Side-chain replacements in a minibinder against 4-carboxymuconolactone decarboxylase

The target was bacterial 4-carboxymuconolactone decarboxylase: MSKSERFQQGAARLQDMGNNSPIGSRLLEVCPDLNDYIREFAFGDVHSRPGLSKREHELVILSAIATLGYAPVELKSHINMALNVGVTRAEILEVFIQLAVYAGFPAAVNAVFTAKEVFDERDQQGLDKDCGKDTH

The starting minibinder was: SEKKARQAEMYYRHLMRAIGRVEARLAATPKGDVVERRALRRNLRALREEAADTGAHVERLRRALAQ

Folding the sequences together gives this model.
Amino acid sequence: MSKSERFQQGAARLQDMGNNSPIGSRLLEVCPDLNDYIREFAFGDVHSRPGLSKREHELVILSAIATLGYAPVELKSHINMALNVGVTRAEILEVFIQLAVYAGFPAAVNAVFTAKEVFDERDQQGLDKDCGKDTH
Amino acid sequence: SEKKARQAEMYYRHLMRAIGRVEARLAATPKGDVVERRALRRNLRALREEAADTGAHVERLRRALAQ
Repeated sequence: MSKSERFQQGAARLQDMGNNSPIGSRLLEVCPDLNDYIREFAFGDVHSRPGLSKREHELVILSAIATLGYAPVELKSHINMALNVGVTRAEILEVFIQLAVYAGFPAAVNAVFTAKEVFDERDQQGLDKDCGKDTH
Repeated sequence: SEKKARQAEMYYRHLMRAIGRVEARLAATPKGDVVERRALRRNLRALREEAADTGAHVERLRRALAQ
């Protein structure tokens, strides 16, 4: 029955980050153990370390995942969470521009396209609209 | 905030879709396949627990917004 303390901390952390990714639900369909390890270690332990703020953690994660280049679902998830915790669209693009220097232009271009997908989805959902916004 | 509530609701919908898919898979799995059915029931329990937790989180966020 009992979810571990680390699991509960990780679940709360993901909720705080505004997680909306299908990764967790899809993993639970087929491999709950892997989902539990991600909750416990990645989010309960590492992401919860106080040495970096939530936004700083996300900037590091974006750079690492985009450099790998083969994890677009994870990259989309973290772009979304970065935006939720105060990283701006401009800052995300600056991270990926820097990526061209250290991981190459193909990785940087792919990361920018993935960011565009997330930005477009959030625009369609109205997630970044402000109160009192101009519609003109 | 409204943004956090909408995002939690999106995750909740992912969970509900996943529950539906596992329920359908279980219904389509022969009763003699004891190992696969046991795995599917375990996964379904995990999904339902997560959905309950996420639903409670959405409710808390929506209640906070109403204040």

Nothing was measured at the bench; all structures and effects on binding are computed predictions.

The first mutant, K4F/Y11H/H14W, altered the first helix of the starting design, which served as the initial reference. Binder K4 had formed a salt bridge with target D16, Y11 had hydrogen-bonded to target R39, and H14 had bonded to the backbone of target N20 while resting against P22. Predicted affinity was lower, and the binder could not be placed reliably. Losing those polar contacts was a plausible cause, though no single replacement could be blamed.

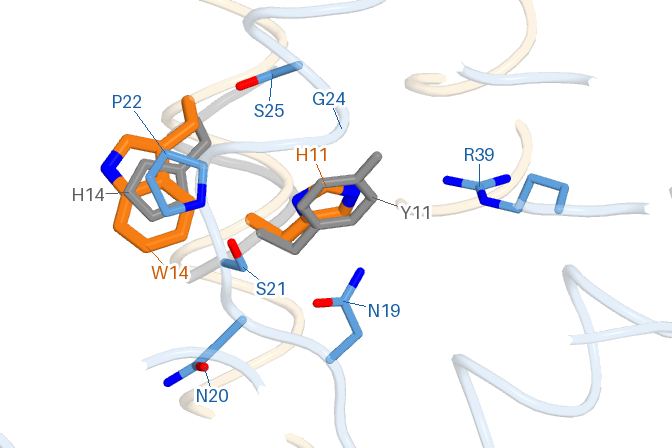
H14W and Y11H near target N20, P22 and R39, with old side chains in gray, new ones in orange and target residues in blue. These views use one predicted model apiece and draw its polar contacts as dashes; the text goes by what most predictions agree on, which may be fewer bonds.

H57P replaced a histidine in the binder's second helix that lay against target Q15. It was expected to reduce affinity sharply, and no dependable binding mode emerged. Proline lacks the amide hydrogen that a helix needs, so the damage may have extended to the backbone.

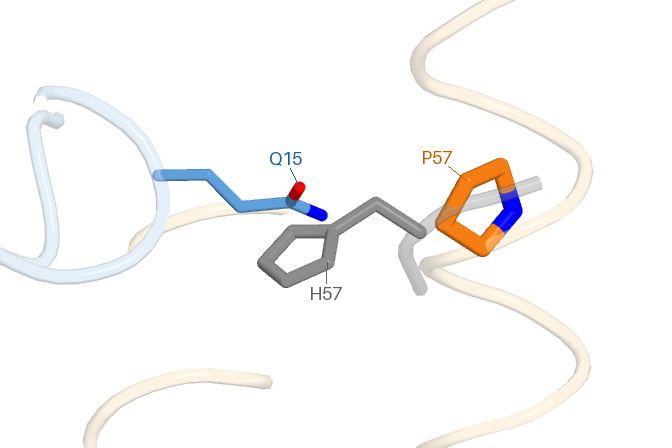
H57P beside target Q15.

In L47E, glutamate took the place of a second-helix leucine nestled against target S25, L28 and E29. Predicted affinity was far lower, and the binder's position became uncertain. The likely trouble was a negative charge in a site suited to a hydrophobic side chain, right beside the target's own acidic E29.

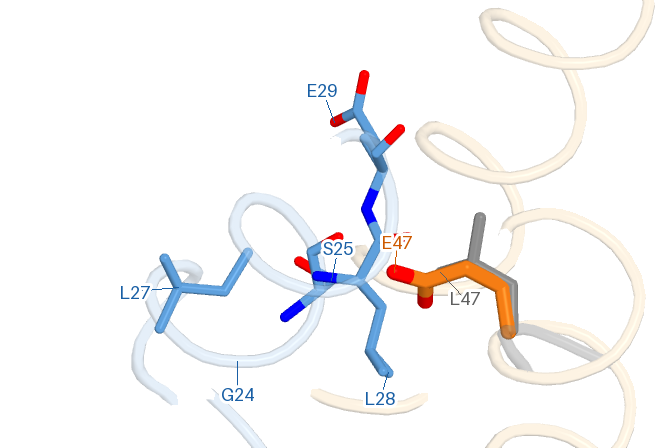
L47E overlaid on the reference pose, near target S25, L28 and E29.

H14V changed only the histidine that bonded to the target's N20 backbone and touched P22. Computed affinity fell steeply, with no well-defined complex. Valine cannot make that side-chain hydrogen bond, and its short, branched shape probably filled the site poorly.

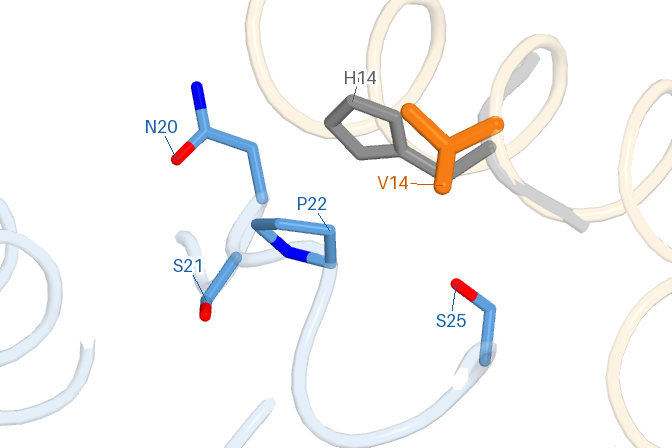
H14V with target N20, S21, P22 and S25.

A46S added a hydroxyl to a second-helix alanine that only grazed target L28 and P32. Predicted affinity was about the same, and the reference stood. The serine settled against P32, while binder R6 lost its hydrogen bond to the backbone of target G126. This edge of the interface apparently had room for a small polar group but little use for one.

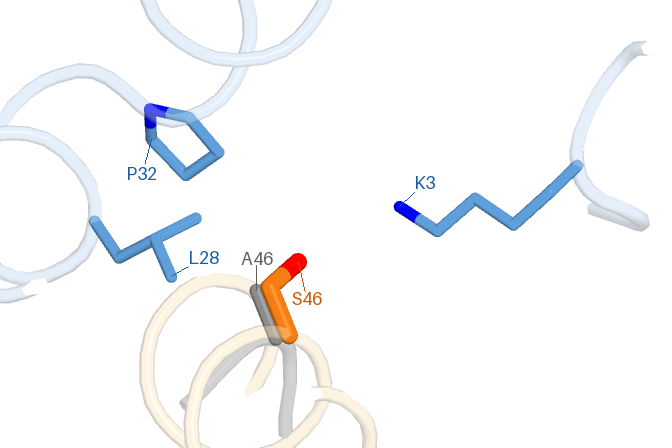
A46S near target K3, L28 and P32.

One turn away, N43S shortened an asparagine that bonded to the backbone of target E29 and leaned on E29 and P32. Expected affinity hardly moved, so the replacement was not kept. Serine gave up the P32 contact but bonded to the backbones of target L28 and E29, which may have been an even trade.

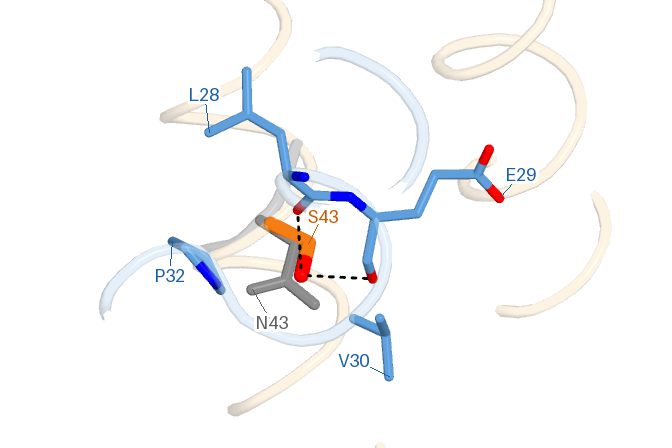
N43S with target L28, E29, V30 and P32.

E50W put tryptophan in place of a second-helix glutamate that lay on target L28 and formed a salt bridge with R39. It was expected to reduce affinity greatly. No trustworthy pose was found, but the indole could not have preserved the charge pair and may also have been too bulky for the site.

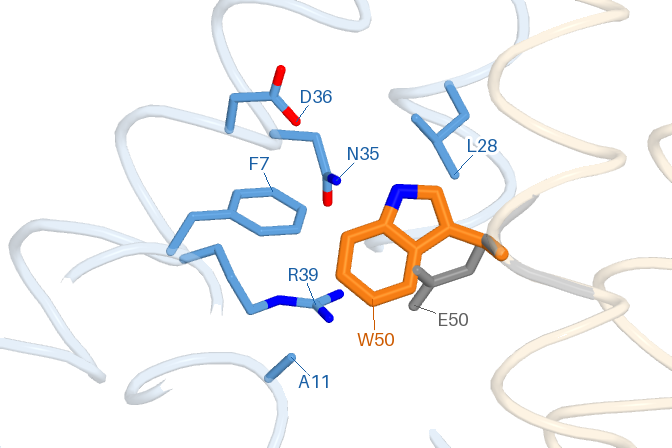
E50W among target F7, L28, D36 and R39.

Next came H14F/R21Y/E49D. Binder H14 had engaged target N20 and P22, R21 had paired with target E29, and E49 had only brushed target K3. Predicted affinity was much lower, and the docking was unresolved. Phenylalanine could not supply the histidine's hydrogen bond, nor tyrosine the arginine's charge. The first loss echoed H14V, although this mutant did not separate the effects.

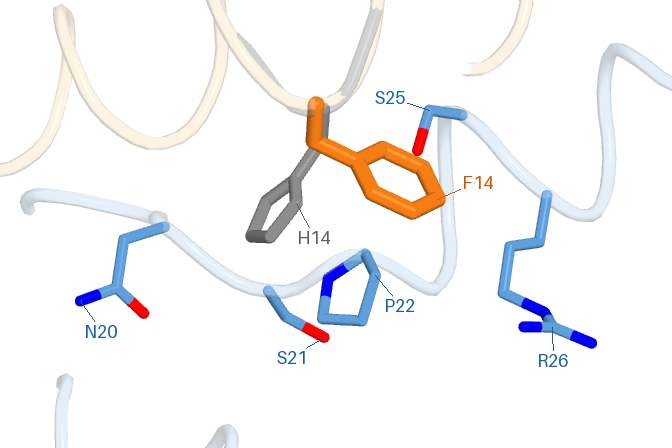
H14F overlaid on the reference pose, near target N20, P22 and S25.

R17K exchanged one basic residue for another at a first-helix position with no persistent target contact. Predicted affinity was essentially unchanged, and arginine stayed. The lysine found no lasting partner either, presumably why the exchange mattered so little.

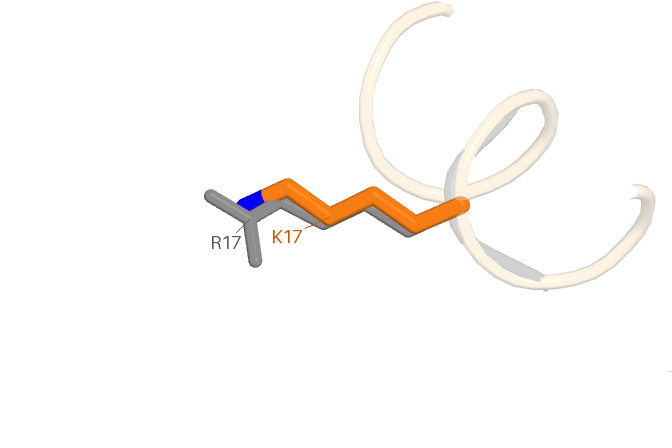
R17K, with no target residue close enough to be drawn.

M10K/A18H/H57Y involved both helices. Binder M10 had rested on target N20 and Q125, A18 on target S25 and E29, and H57 on target Q15. Together the replacements were expected to reduce affinity severely, and they left no reliable complex to inspect. Histidine might have crowded the close fit at position 18, or lysine might have brought an unwelcome charge to position 10.

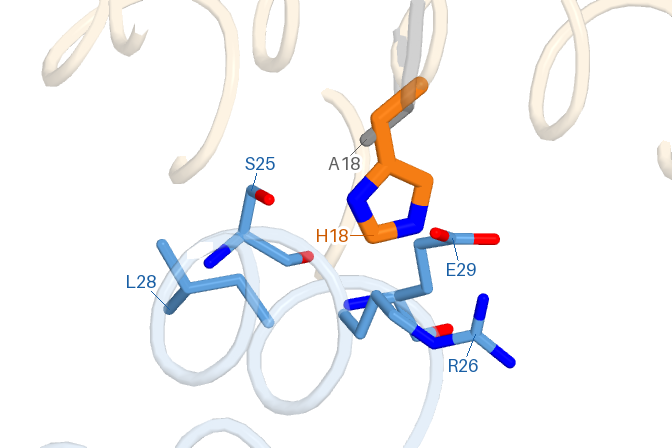
A18H overlaid on the reference pose, near target S25, R26, L28 and E29.

R6I replaced an arginine early in the first helix that bonded to the backbones of target Q125 and G126 and lay against L127. Predicted affinity was higher, and this mutant became the reference. Isoleucine kept only the L127 contact. A compact hydrophobic group probably suited that leucine better than a long, flexible, charged chain, whose hydrogen bonds may have been worth little in competition with water.

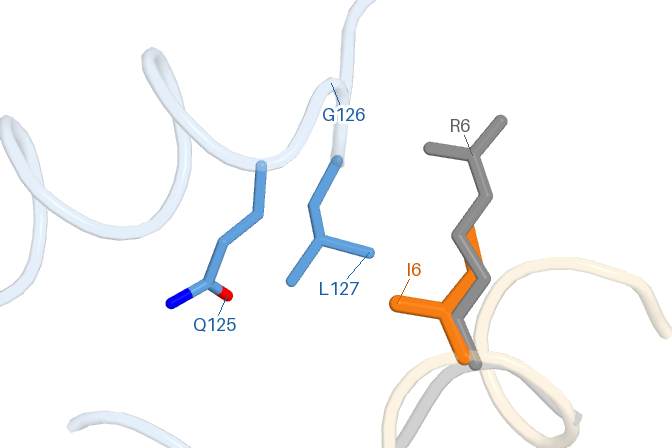
R6I beside target Q125, G126 and L127.

K31R, made on the R6I background, altered a binder loop residue that had no regular contact with the target. Computed affinity stayed about level, and the replacement was dropped. The arginine likewise remained unengaged. A salt bridge that the reference showed between binder E49 and target K3 disappeared without evident cost.

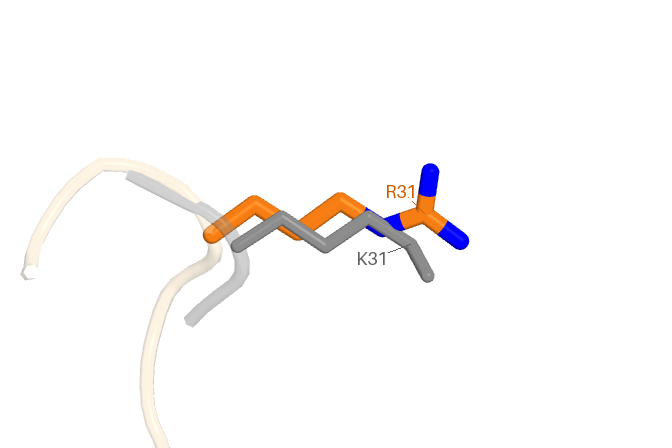
K31R, with no target residue within drawing distance.

In M10I/E50D/H57Y, the outgoing methionine had touched target N20 and Q125, the glutamate had touched target L28 and paired with R39, and the histidine had touched target Q15. The combination was expected to enhance affinity, and all three replacements joined R6I in the reference. I10 and D50 preserved their predecessors' contacts, while Y57 stayed on Q15 and added a hydrogen bond to its backbone. Elsewhere, binder K4 gained packing against target D16, and binder E49 lost its salt bridge to target K3.

Isoleucine and aspartate may have made the same contacts with less flexibility to surrender, but the credit could not be divided. The presence of Y57 here did suggest that M10K, A18H or both had caused the earlier drop with M10K/A18H/H57Y.

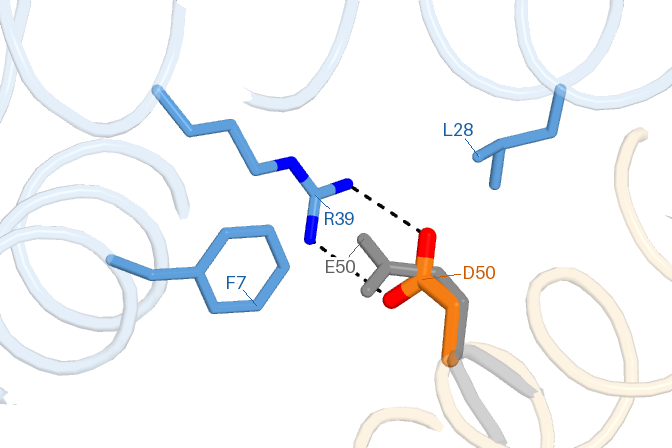
E50D with target F7, L28 and R39.

R41K changed a second-helix arginine that had no consistent partner on the target. Predicted affinity was comparable to that of the reference, which was retained. Lysine kept the positive charge and also stayed out of the interface, so the target probably met much the same surface.

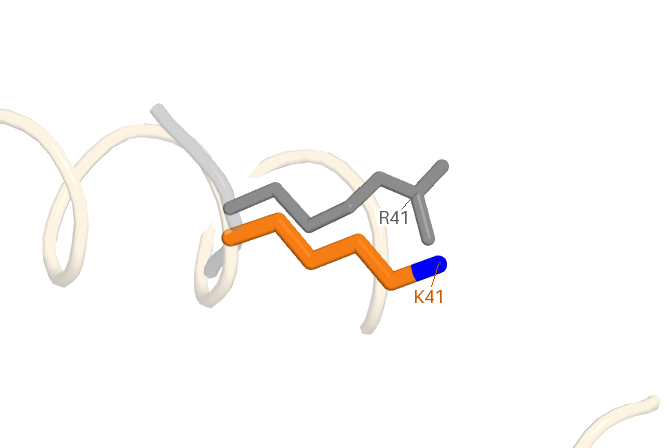
R41K, with no target residue near enough to show.

Q7N removed a methylene from a first-helix glutamine that lay against target G18, N20 and L127 and hydrogen-bonded to N20, N80 and N84. Predicted affinity was higher, and N7 was carried into the new reference. Asparagine retained the packing and the bonds to target N20 and N84, but not the bond to N80. The contacts alone did not explain the gain; perhaps the shorter amide sat among the target's asparagines with less strain.

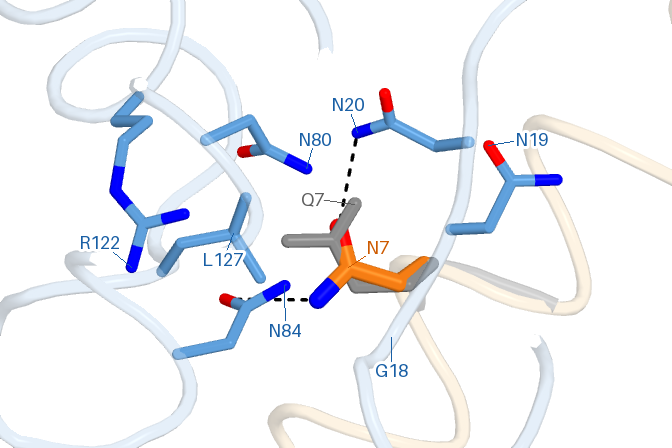
Q7N among target G18, N20, N80, N84 and L127.

K31R was then tried on this reference, where the loop lysine still had no stable contact with the target. Expected affinity showed no real change, and lysine was kept. The arginine again made no lasting contact, consistent with a position outside the binding face.

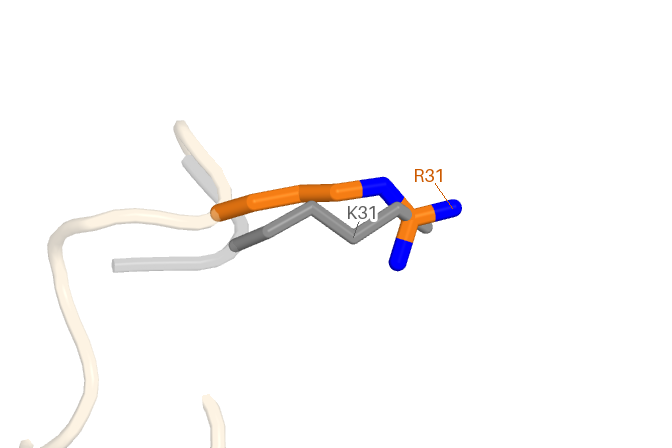
K31R, with no target residue close enough to appear.

I6L/N7Q/N43A replaced the isoleucine lying on target L127, restored glutamine where binder N7 bonded to target N20 and N84, and trimmed binder N43, which bonded to the target's E29 backbone and touched E29 and P32. This set was expected to reduce affinity and was not adopted. L6 still touched L127, and Q7 regained the bond to target N80 while its packing shifted from L127 to N84. A43 kept only the packing against E29. Binder K3 no longer sat close to the like charge of target R122, but any relief was apparently outweighed. Undoing Q7N probably contributed, as may the lost hydrogen bond at position 43.

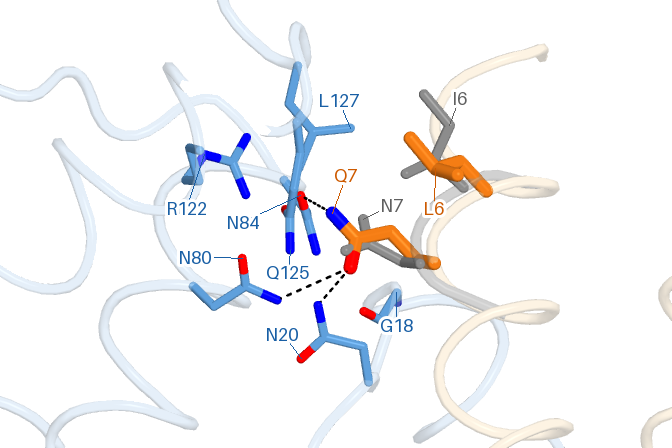
N7Q and I6L near target N20, N80, N84 and L127.

K3A truncated a lysine near the binder's amino terminus that lay against target N84 and L127, close to the positively charged R122. Predicted affinity was about the same, leaving the reference in place. Alanine removed the like-charge pairing but only skimmed L127, so reduced repulsion and lost packing may have cancelled.

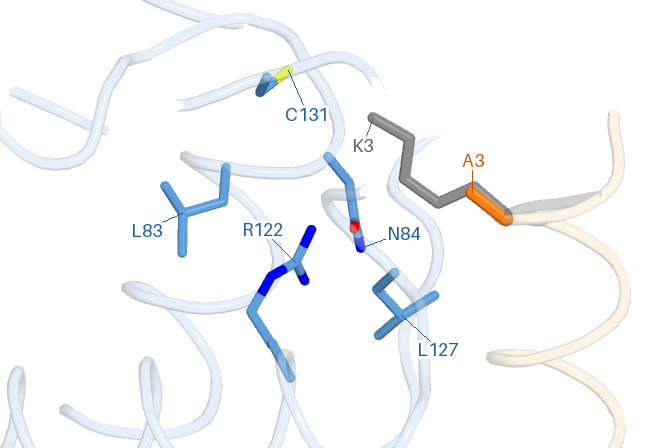
Binder K3A near target L83, N84, R122 and L127.

The best design overall carried R6I/Q7N/M10I/E50D/H57Y. Its predicted affinity was far higher than that of the starting design, and its interface was modelled with confidence.

Its sequence was: SEKKAINAEIYYRHLMRAIGRVEARLAATPKGDVVERRALRRNLRALREDAADTGAYVERLRRALAQ

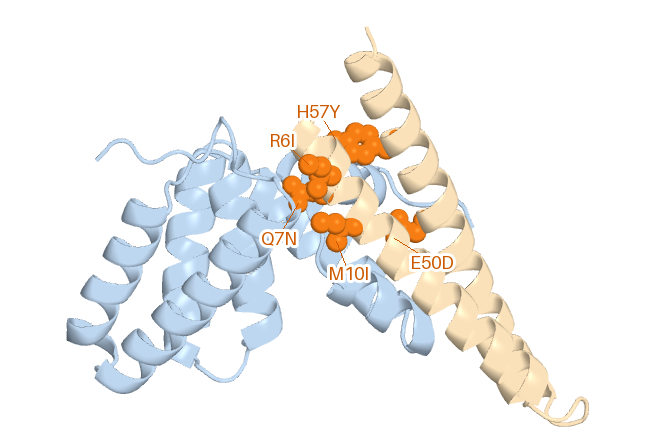
The whole final complex, with the target in pale blue, the binder in pale orange and side chains that differ from the start as orange spheres.

Taken together, the predictions favored compact side chains early in the binder's first helix. Isoleucine suited position 6, against target L127, and asparagine suited position 7, bonding to target N20 and N84. Isoleucine at 10 against target N20 and Q125, aspartate at 50 facing target R39, and tyrosine at 57 on target Q15 were favored as a group. The tyrosine's packing persisted in the final model, though its hydrogen bond did not.

The predictions also favored keeping histidine at 14 for the target's N20 backbone, leucine at 47 against target S25, L28 and E29, and a small hydrogen-bond donor, asparagine or serine, at 43. Around these, the final model retained salt bridges from binder K4, R21 and R42 to target D16, E29 and D33, respectively, along with the bond from binder Y11 to target R39 and the packing of binder L15, A18 and V22, though none of these was tested alone.

The choices to avoid, by these predictions, were proline at 57, an acid at 47, tryptophan in place of the acid at 50, and loss of the histidine at 14. Lysine at 10 and histidine at 18 were suspect on less direct evidence. Swapping lysine and arginine at positions 17, 31 and 41, away from the contacts, offered no predicted gain.